# A minibinder and a phosphatase, side chain by side chain

The starting design is a 65-residue minibinder that rests two helices and their connecting loop against its target, a tyrosine specific protein phosphatases domain-containing protein from Mycobacteriales.

Starting binder: GLRERLRIIQAQIDAAAAQLQQAAEDNPDDEDSIGNMSPAMRHWRRRVNELLDEYEETDAELRRQ

Target: MTATPSWPHDTRLHAWWVTPGLLAGEYPGDRDRDSAREKIDLLAEAGITAIVDLTTPQDRLRPYVDLLPDTITRSAFPIPDLGVIDDAGYDDIVAHIRAEIAAGGRVYVHCWGGVGRTSTVIACVLGADGFDHGHALERIAELRAGTRKSHRRFLQSGAQQELVARRLGARD

Predicted starting complex, target first:
């Protein structure tokens, strides 16, 4: 089997490995505290040491930070749903992710659904790793292919598509 | 053609997303709003999801050509 390993808990918490140090997925909380605790335990069991939280207050999601073990930090980089932030914001997020991984950590990047905002950030990380636009999109499609959300288009808004194309140097 | 339809659906997604964002701004966060969307937010969230589905269906049809 040559494909990137799947996340074995996709029915409980939608996620997909980008690299061995980088997991992308959905909001790992829940209104039900026992359910949220179970999802957080899955991340801890996977060795996650740092969460990059892309959600905003406007997502109306219950906070989960009080459920995190001492071994997991959370850093907030809010991005509007179906939107983008400025380039400096993405530079900061990418630098943060890369620094955590370089320090031996394992990062979980999430928005609400693990699809639009999350994949936009992942595309920016792949661009920083040297992927051009077409190859980054192909890689993300491949990595998501075995997941329960594989049919969902991952760059959902025109702003997200334009940002990724611009940062990764897309050609006509 | 289907490519033109995709462009039109994309514009509709972007417009609906702007409306959802406005609805969220009109209903400030507080503890009473956690886990609850206003009627306007629910309306525009549903519309965005419908348009995303339409885009995916149209794109799939284009790929079959």
């Amino acid at each position: 089997m040559t494909a990137t390993p799947s996340w074995p808990h996709d029915t409980r918490l939608h996620a997909w490995w980008v690299t061995p140090g980088l997991l992308a997925g959905e909001y790992p909380g829940d209104r039900d505290r026992d359910s949220a605790r179970e999802k957080i335990d899955l991340l801890a069991e996977a060795g996650i040491t740092a969460i990059v939280d892309l959600t905003t207050p406007q997502d109306r999601l219950r906070p989960y930070v009080d459920l995190l073990p001492d071994t997991i930090t959370r850093s907030a980089f809010p991005i509007p749903d179906l939107g983008v932030i400025d380039d400096a914001g993405y530079d900061d997020i990418v630098a943060h992710i890369r620094a955590e991984i370089a320090a031996g950590g394992r990062v979980y990047v999430h928005c609400w659904g693990g699809v639009g905002r999350t994949s936009t950030v992942i595309a920016c990380v792949l661009g920083a790793d040297g992927f051009d636009h077409g190859h980054a999109l192909e890689r993300i499609a491949e990595l998501r292919a075995g997941t329960r959300k594989s049919h969902r288009r991952f760059l959902q808004s025109g702003a997200q598509q334009e940002l990724v194309a611009r940062r990764l140097g897309a050609r006509d | 053609g289907l490519r033109e339809r995709l462009r039109i659906i994309q514009a509709q997604i972007d417009a609906a997303a702007a409306q959802l964002q406005q609805a969220a701004e009109d209903n400030p966060d507080d503890e009473d709003s956690i886990g609850n969307m206003s009627p306007a937010m629910r309306h525009w969230r549903r519309r965005v999801n419908e348009l995303l589905d339409e885009y995916e269906e149209t794109d799939a049809e284009l790929r079959r050509q």

Every structure described here, and every gain, loss or tie, is a computational estimate rather than a measurement.

The site consists mostly of target loops and is rich in arginine. The binder's first helix runs from the target's Gln161 past Leu82 to Gln58, and its loop lies beside the target's Arg60 and Arg62. Its second helix crosses the target's Asp81 and Trp112 on the way to Arg152 and Arg153. Each candidate is made from, and compared with, the best version so far: the working design.

## 1. Glu25Leu

Would you call Glu25Leu, in the first helix, a gain, a loss or neutral for binding? A predicted gain. Neither side chain holds a steady contact with the target, so local contacts do not explain the result, although the backbone of binder Gly35 picks up a hydrogen bond to target Arg31. Leu25 enters the working design.

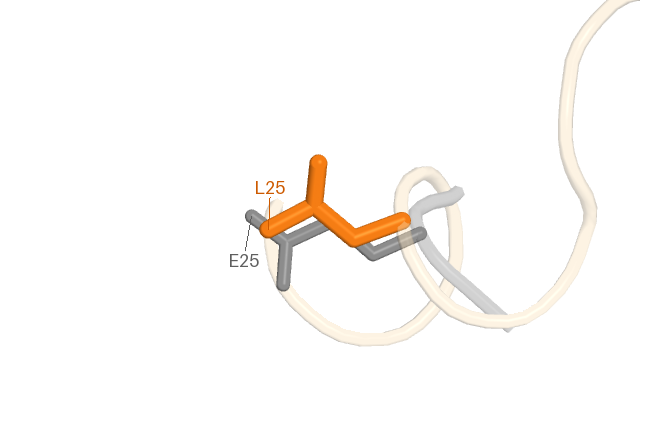
Glu25Leu, with the old side chain gray and the new one orange; target residues, blue in close-ups, are too distant to appear here. In every panel, a dashed line is a polar contact in that particular model; the text goes by what most predictions agree on, which may be fewer bonds.

## 2. Gln10Arg

Can you tell me whether Gln10Arg compromises binding? Yes, severely, according to the prediction. From the first helix, Gln10 hydrogen-bonds to the target's Arg153, Gln161 and Gln156 backbone. With arginine, the binder cannot be placed reliably. A long, positive side chain plausibly sits badly beside target Arg153. Gln10 stays.

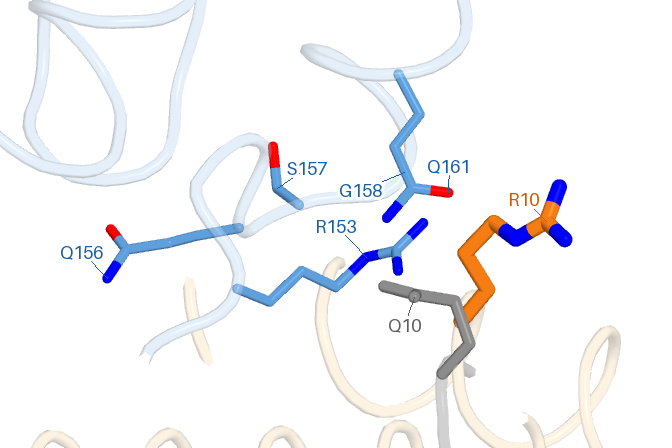
Gln10Arg among target Arg153, Gln156, Ser157, Gly158 and Gln161.

## 3. Ala24Leu

Does Ala24Leu weaken or strengthen the association with the target? It is predicted to weaken it. Both residues lean on target Gln58 from late in the first helix. Binder Arg45 gains a hydrogen bond to that residue's backbone, but binder Gly35 loses its bond to target Arg31. The extra bulk may nudge the neighbouring loop out of place, and Ala24 is kept.

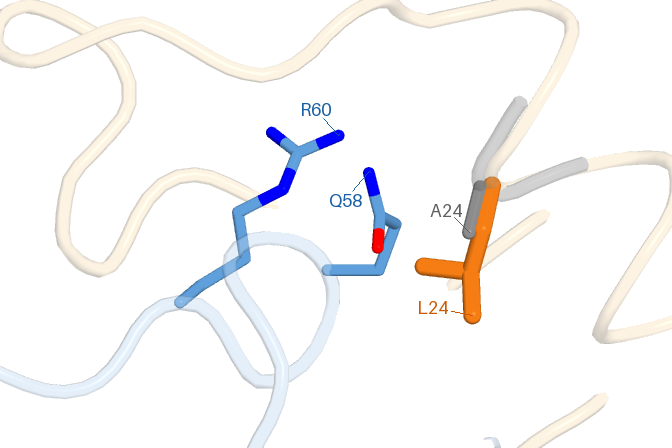
Ala24Leu beside target Gln58 and Arg60.

## 4. Pro28Ala and Asp29Lys

How would you rate the loop replacements Pro28Ala and Asp29Lys? Most likely neutral, by the computed result. Ala28 grazes target Gln58 and Arg60, where proline had no lasting contact, while Lys29 gives up aspartate's faint touch on target Pro57 and Arg60. Other loop contacts fall away as the second helix packs more against target Arg152 and Arg153, perhaps in compensation. Neither replacement is adopted.

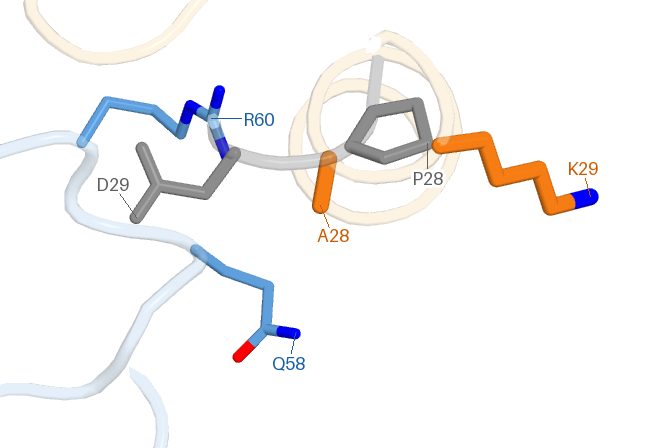
Pro28Ala and Asp29Lys near target Gln58 and Arg60, with the old binder overlaid on the new pose.

## 5. Glu56Phe

Is Glu56Phe, in the second helix, a gain, a loss or neutral? A large predicted loss. Glu56 lies against target Arg152, forms a salt bridge with it and hydrogen-bonds to the backbone of target Arg153. Phenylalanine offers neither the charge nor the oxygens, which may be why no dependable bound arrangement emerges. Glu56 remains.

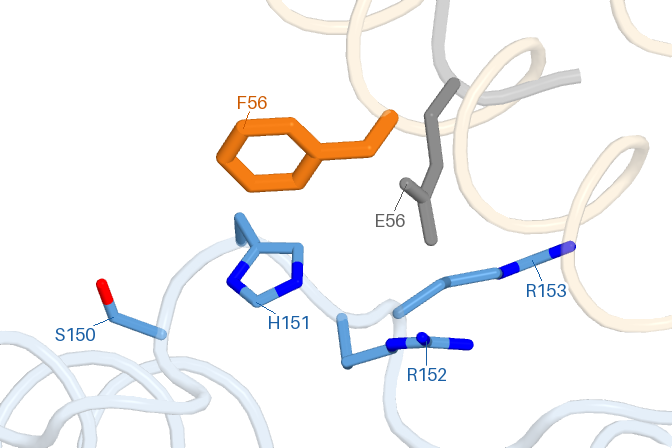
Glu56Phe with target Ser150, His151, Arg152 and Arg153.

## 6. Leu20Asn and Gly35Leu

Do Leu20Asn and Gly35Leu together compromise binding? Yes, modelled binding suffers. In the first helix, Leu20 brushes target Asp81 and Leu82, and asparagine reaches only Asp81. In the loop, Leu35 keeps the backbone bond to target Arg31 and packs against Arg31 and Arg62, but loses glycine's backbone bond to target Arg60. Binder Ile34 also leaves target Arg62. Either replacement could be responsible, and both are dropped.

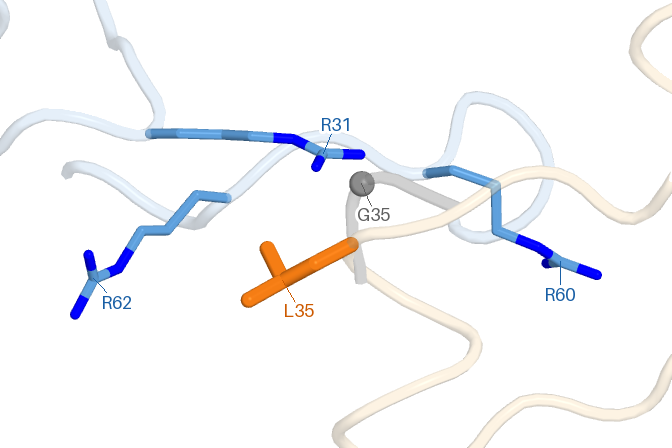
Gly35Leu beside target Arg31, Arg60 and Arg62.

## 7. Asn27Ala

Does Asn27Ala loosen or tighten the complex? It is expected to tighten it. This loop position trades a backbone hydrogen bond to target Arg60 for a light touch, and the backbone of binder Pro28 takes up that partner. Binder Leu52 gains packing against target Arg152, while binder Met41 slips off target Arg60. The smaller side chain may let the loop settle more comfortably. Ala27 is carried forward.

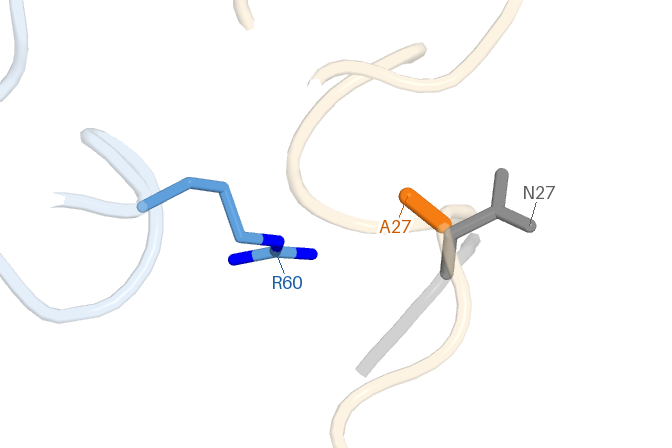
Asn27Ala next to target Arg60.

## 8. Glu56Tyr

How does Glu56Tyr rate as a change to binding? Probably harmful, the prediction says. Tyrosine rests against target His151, giving up glutamate's salt bridge, hydrogen bond and packing at target Arg152 and Arg153. Binder Gly35 also loses its bond to target Arg31. A ring contact seems a poor exchange for a charge pair, and the working design is unchanged.

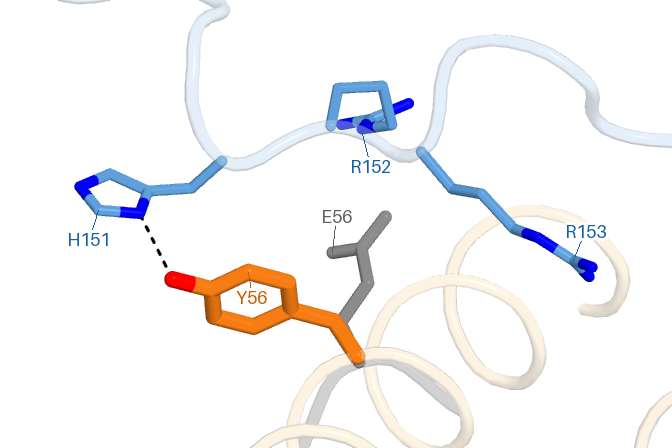
Glu56Tyr with target His151, Arg152 and Arg153.

## 9. Leu52Phe and Glu56Asp

Gain, loss or neutral for Leu52Phe with Glu56Asp, both in the second helix? A heavy computed loss. Leu52 packs against target Arg152 and Gln156, whereas phenylalanine keeps only Gln156. Asp56 retains the negative charge but, one carbon shorter, merely skims target His151, Arg152 and Arg153, with no salt bridge. Reach may matter as well as charge, though the two effects cannot be separated. Neither replacement is kept.

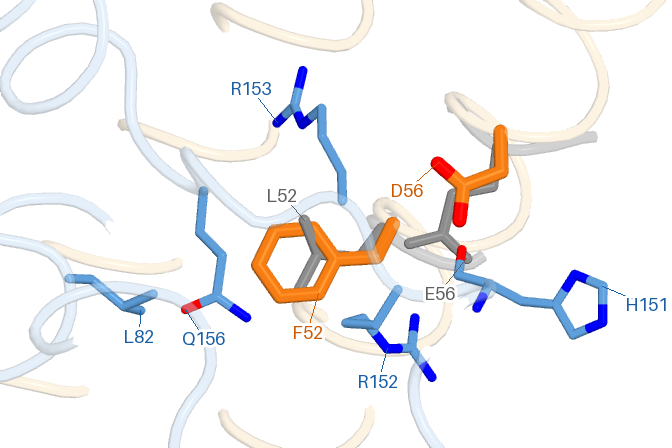
Leu52Phe and Glu56Asp among target Leu82, His151, Arg152, Arg153 and Gln156.

## 10. Ile34Gln and Gly35Tyr

Tell me, do Ile34Gln and Gly35Tyr in the loop compromise binding? They don't; they are predicted to strengthen it. Residue 34 only grazes target Arg60, before and after. Tyr35 gives up glycine's backbone bond to that arginine, keeps the one to target Arg31, and spreads across target Leu61, Arg62 and Pro63, whose hydrocarbon portions plausibly suit a broad ring.

Binder Ser33 and Met41 also engage target Arg60, and binder Arg45 settles against target Trp112. Both replacements join the working design.

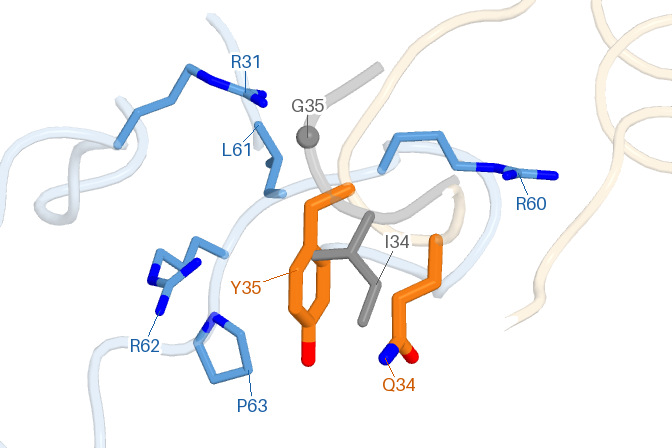
Ile34Gln and Gly35Tyr with target Arg31, Arg60, Leu61, Arg62 and Pro63.

## 11. Tyr35Gly

Does Tyr35Gly, with Gln34 left in place, weaken or strengthen the association? It weakens it greatly in the model. The backbone bond to target Arg31 survives, but the packing across target Leu61, Arg62 and Pro63 disappears, and binder Arg45 parts from target Trp112. Because only position 35 changes, this comparison points to the tyrosine side chain as a major contributor. Tyr35 stays.

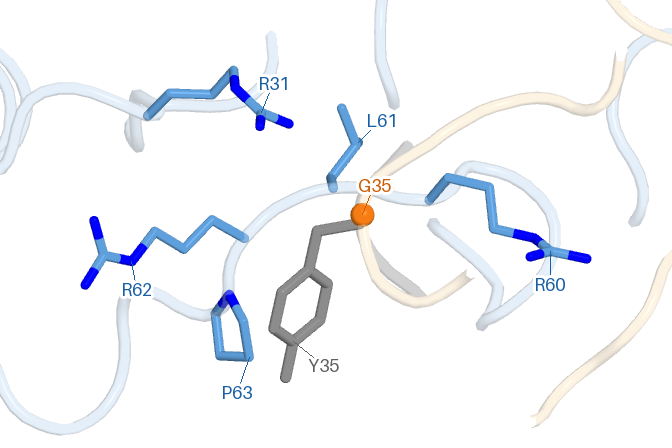
Tyr35Gly facing target Arg31, Arg60, Leu61, Arg62 and Pro63.

## 12. Leu52Gly

What rating would you give Leu52Gly? Very harmful to predicted binding. Glycine leaves nothing to lie against target Arg152 and Gln156. Binder Glu56 switches its salt bridge from target Arg152 to Arg153, and binder Tyr55 loses its hydrogen bond, although binder Asn49 gains one to target Arg152. Leucine probably supports this polar cluster, and glycine may also loosen the helix. Leu52 is retained.

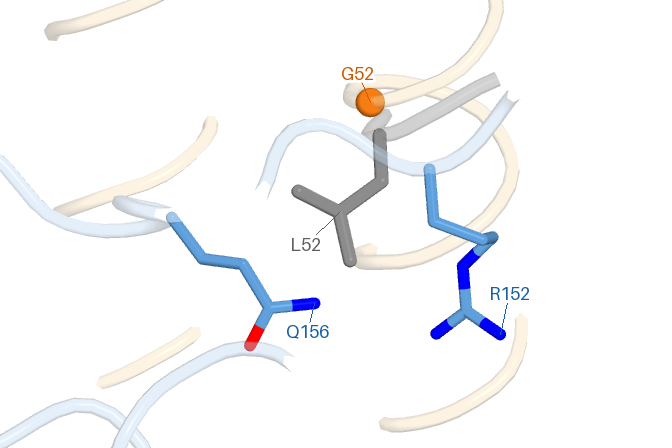
Leu52Gly beside target Arg152 and Gln156.

## 13. Leu20Pro and Val48Ala

Do Leu20Pro and Val48Ala amount to a gain, a loss or no change? A large loss, as computed. Proline, which tends to disrupt helices, drops Leu20's slight contact with target Asp81. In the second helix, Val48 sits against target Leu82, which alanine scarcely reaches. Hydrogen bonds to target Asp81 and Arg60 go too, despite a new salt bridge from binder Arg45 to target Asp59. Helix distortion, lost packing or both could be the cause. The pair is set aside.

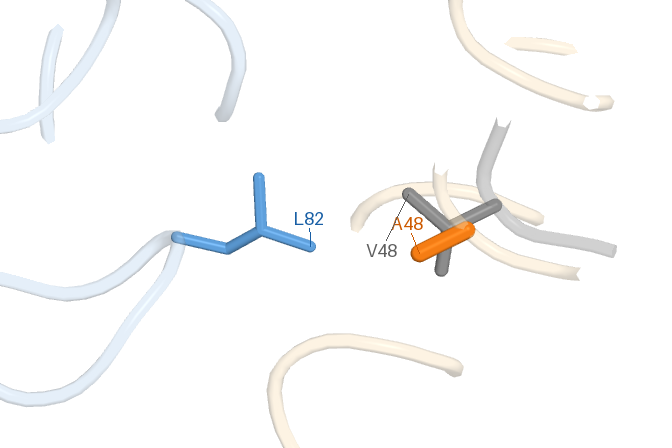
Val48Ala next to target Leu82.

## 14. Ala24Ser

Would you say Ala24Ser compromises binding? No, predicted binding is intact. Serine preserves alanine's packing against target Gln58 and its backbone bond to target Arg60, though binder Gln21 and Arg45 lose contacts with target Asp81 and Trp112, respectively. Together with the leucine result, this suggests that small size matters more here than polarity. Ala24 stays.

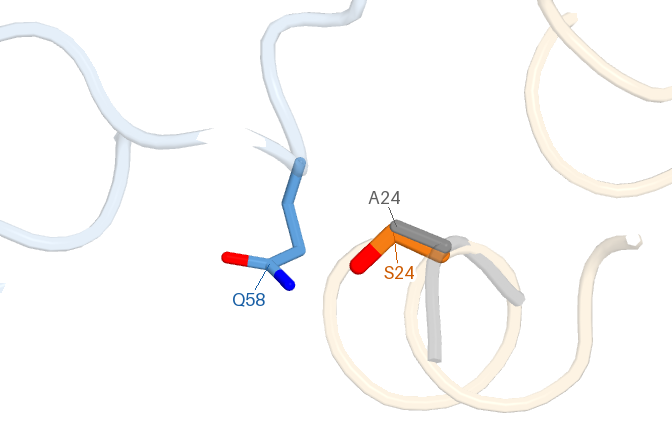
Ala24Ser beside target Gln58.

## 15. Glu56His

Does Glu56His make the association weaker or stronger? Weaker, by the prediction. Histidine packs against target His151 and hydrogen-bonds to its backbone, but glutamate's links to target Arg152 and Arg153 are gone. As with tyrosine, engaging His151 apparently cannot repay that loss. The working design keeps Glu56.

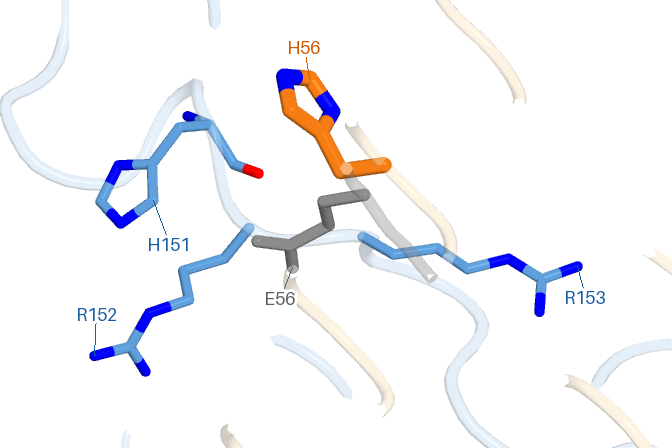
Glu56His with target His151, Arg152 and Arg153.

## 16. Asn36Tyr

How would you judge Asn36Tyr, in the loop? Most likely neutral for modelled binding. Asparagine hydrogen-bonds to target Arg31; tyrosine packs against it instead and adds a backbone bond to target Arg60, while binder Ala24 loses its own bond to Arg60. The exchanges seem to balance, and Asn36 remains.

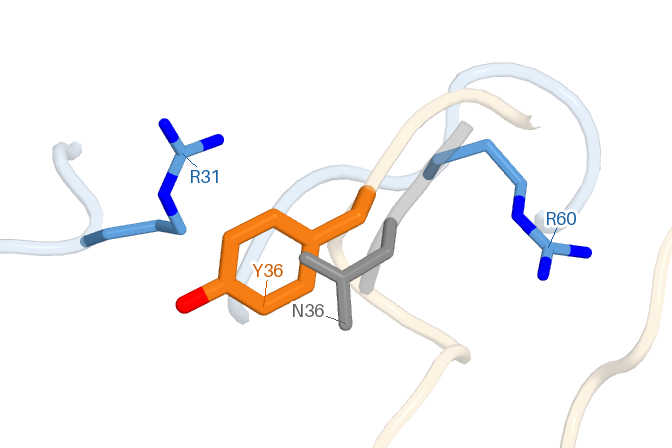
Asn36Tyr near target Arg31 and Arg60.

## 17. Tyr55Gln

Which label fits Tyr55Gln in the second helix: gain, loss or neutral? Neutral, as computed. Glutamine still lies against target Arg153 but lacks tyrosine's hydrogen bond to it. Binder Gln10, Gln21 and Glu56 also shed contacts, while binder Asp59 forms a salt bridge with target Arg153 that may make up the difference. Tyr55 is kept.

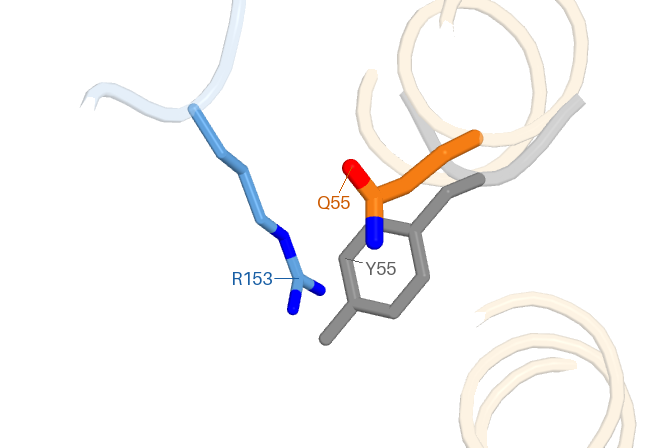
Tyr55Gln beside target Arg153.

## 18. Gln10Leu and Tyr55Asp

Is binding compromised by Gln10Leu with Tyr55Asp? No, it is predicted to stay about the same. Leu10 exchanges glutamine's hydrogen bonds for packing against target Ser157, Gly158 and Gln161. Asp55 meets target Arg153 with a salt bridge in place of tyrosine's hydrogen bond and packing. Nearby, binder Ile13, Asp14 and Asp59 gain contacts as Glu56 loses some. Gln10's bonds thus appear replaceable, at least in this pairing. Neither replacement goes forward.

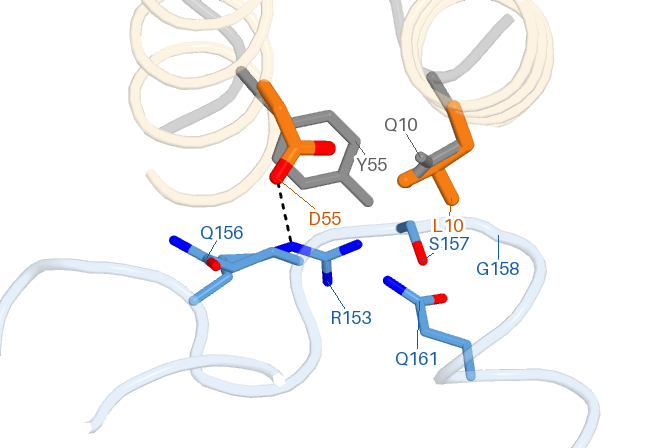
Gln10Leu and Tyr55Asp among target Arg153, Gln156, Ser157, Gly158 and Gln161.

## 19. Leu52Thr

Does Leu52Thr weaken or strengthen the binder's hold? It is expected to weaken it. Leucine lies against target Arg152 and Gln156, while threonine only brushes Arg152. Binder Gln10 loses its bond to the target's Gln156 backbone, and binder Arg45 leaves target Trp112. Threonine seems too short for the space, though it costs less than glycine. Leu52 stays.

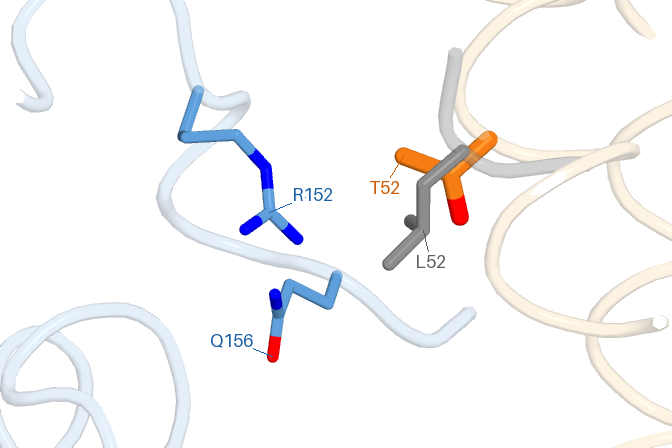
Leu52Thr beside target Arg152 and Gln156.

## What this target wants from a binder

The best design of the series carries Glu25Leu, Asn27Ala, Ile34Gln and Gly35Tyr. It is predicted to bind far better than the start, and its interface is modelled with confidence.

Final binder: GLRERLRIIQAQIDAAAAQLQQAALDAPDDEDSQYNMSPAMRHWRRRVNELLDEYEETDAELRRQ

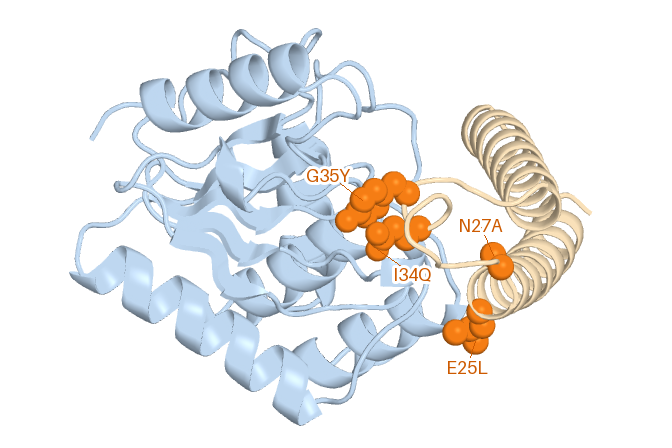
The whole final complex, with the target pale blue, the binder pale orange and the side chains that differ from the start as orange spheres.

The predictions most clearly favor three binder side chains: a tyrosine ring at 35 to cover target Leu61, Arg62 and Pro63; leucine at 52 to pack against target Arg152 and Gln156; and glutamate at 56, with the charge and reach to engage target Arg152 and the Arg153 backbone. They also favor a small residue at 24, alanine at 27 and leucine at 25, which in the final model rests on target Gln58.

Around these, the binder's loop backbone bonds to target Arg60, its Val48 meets target Leu82, and its Arg45 and Asp53 pair with target Asp81 and Arg152, although none of those side chains is tested alone. Binder positions 28, 29, 36 and 55 tolerate the alternatives tried, as does position 10 when leucine comes with Asp55.

The predictions disfavor arginine at 10, leucine's bulk at 24, glycine at 35, short residues at 52 and rings at 56. They also count against Leu20Asn with Gly35Leu, Leu20Pro with Val48Ala, and Leu52Phe with Glu56Asp, but only as pairs. Overall, they favor a binder that meets this target's arginines both ways, with oxygens for their charged tips and well-fitted side chains along their hydrocarbon stems.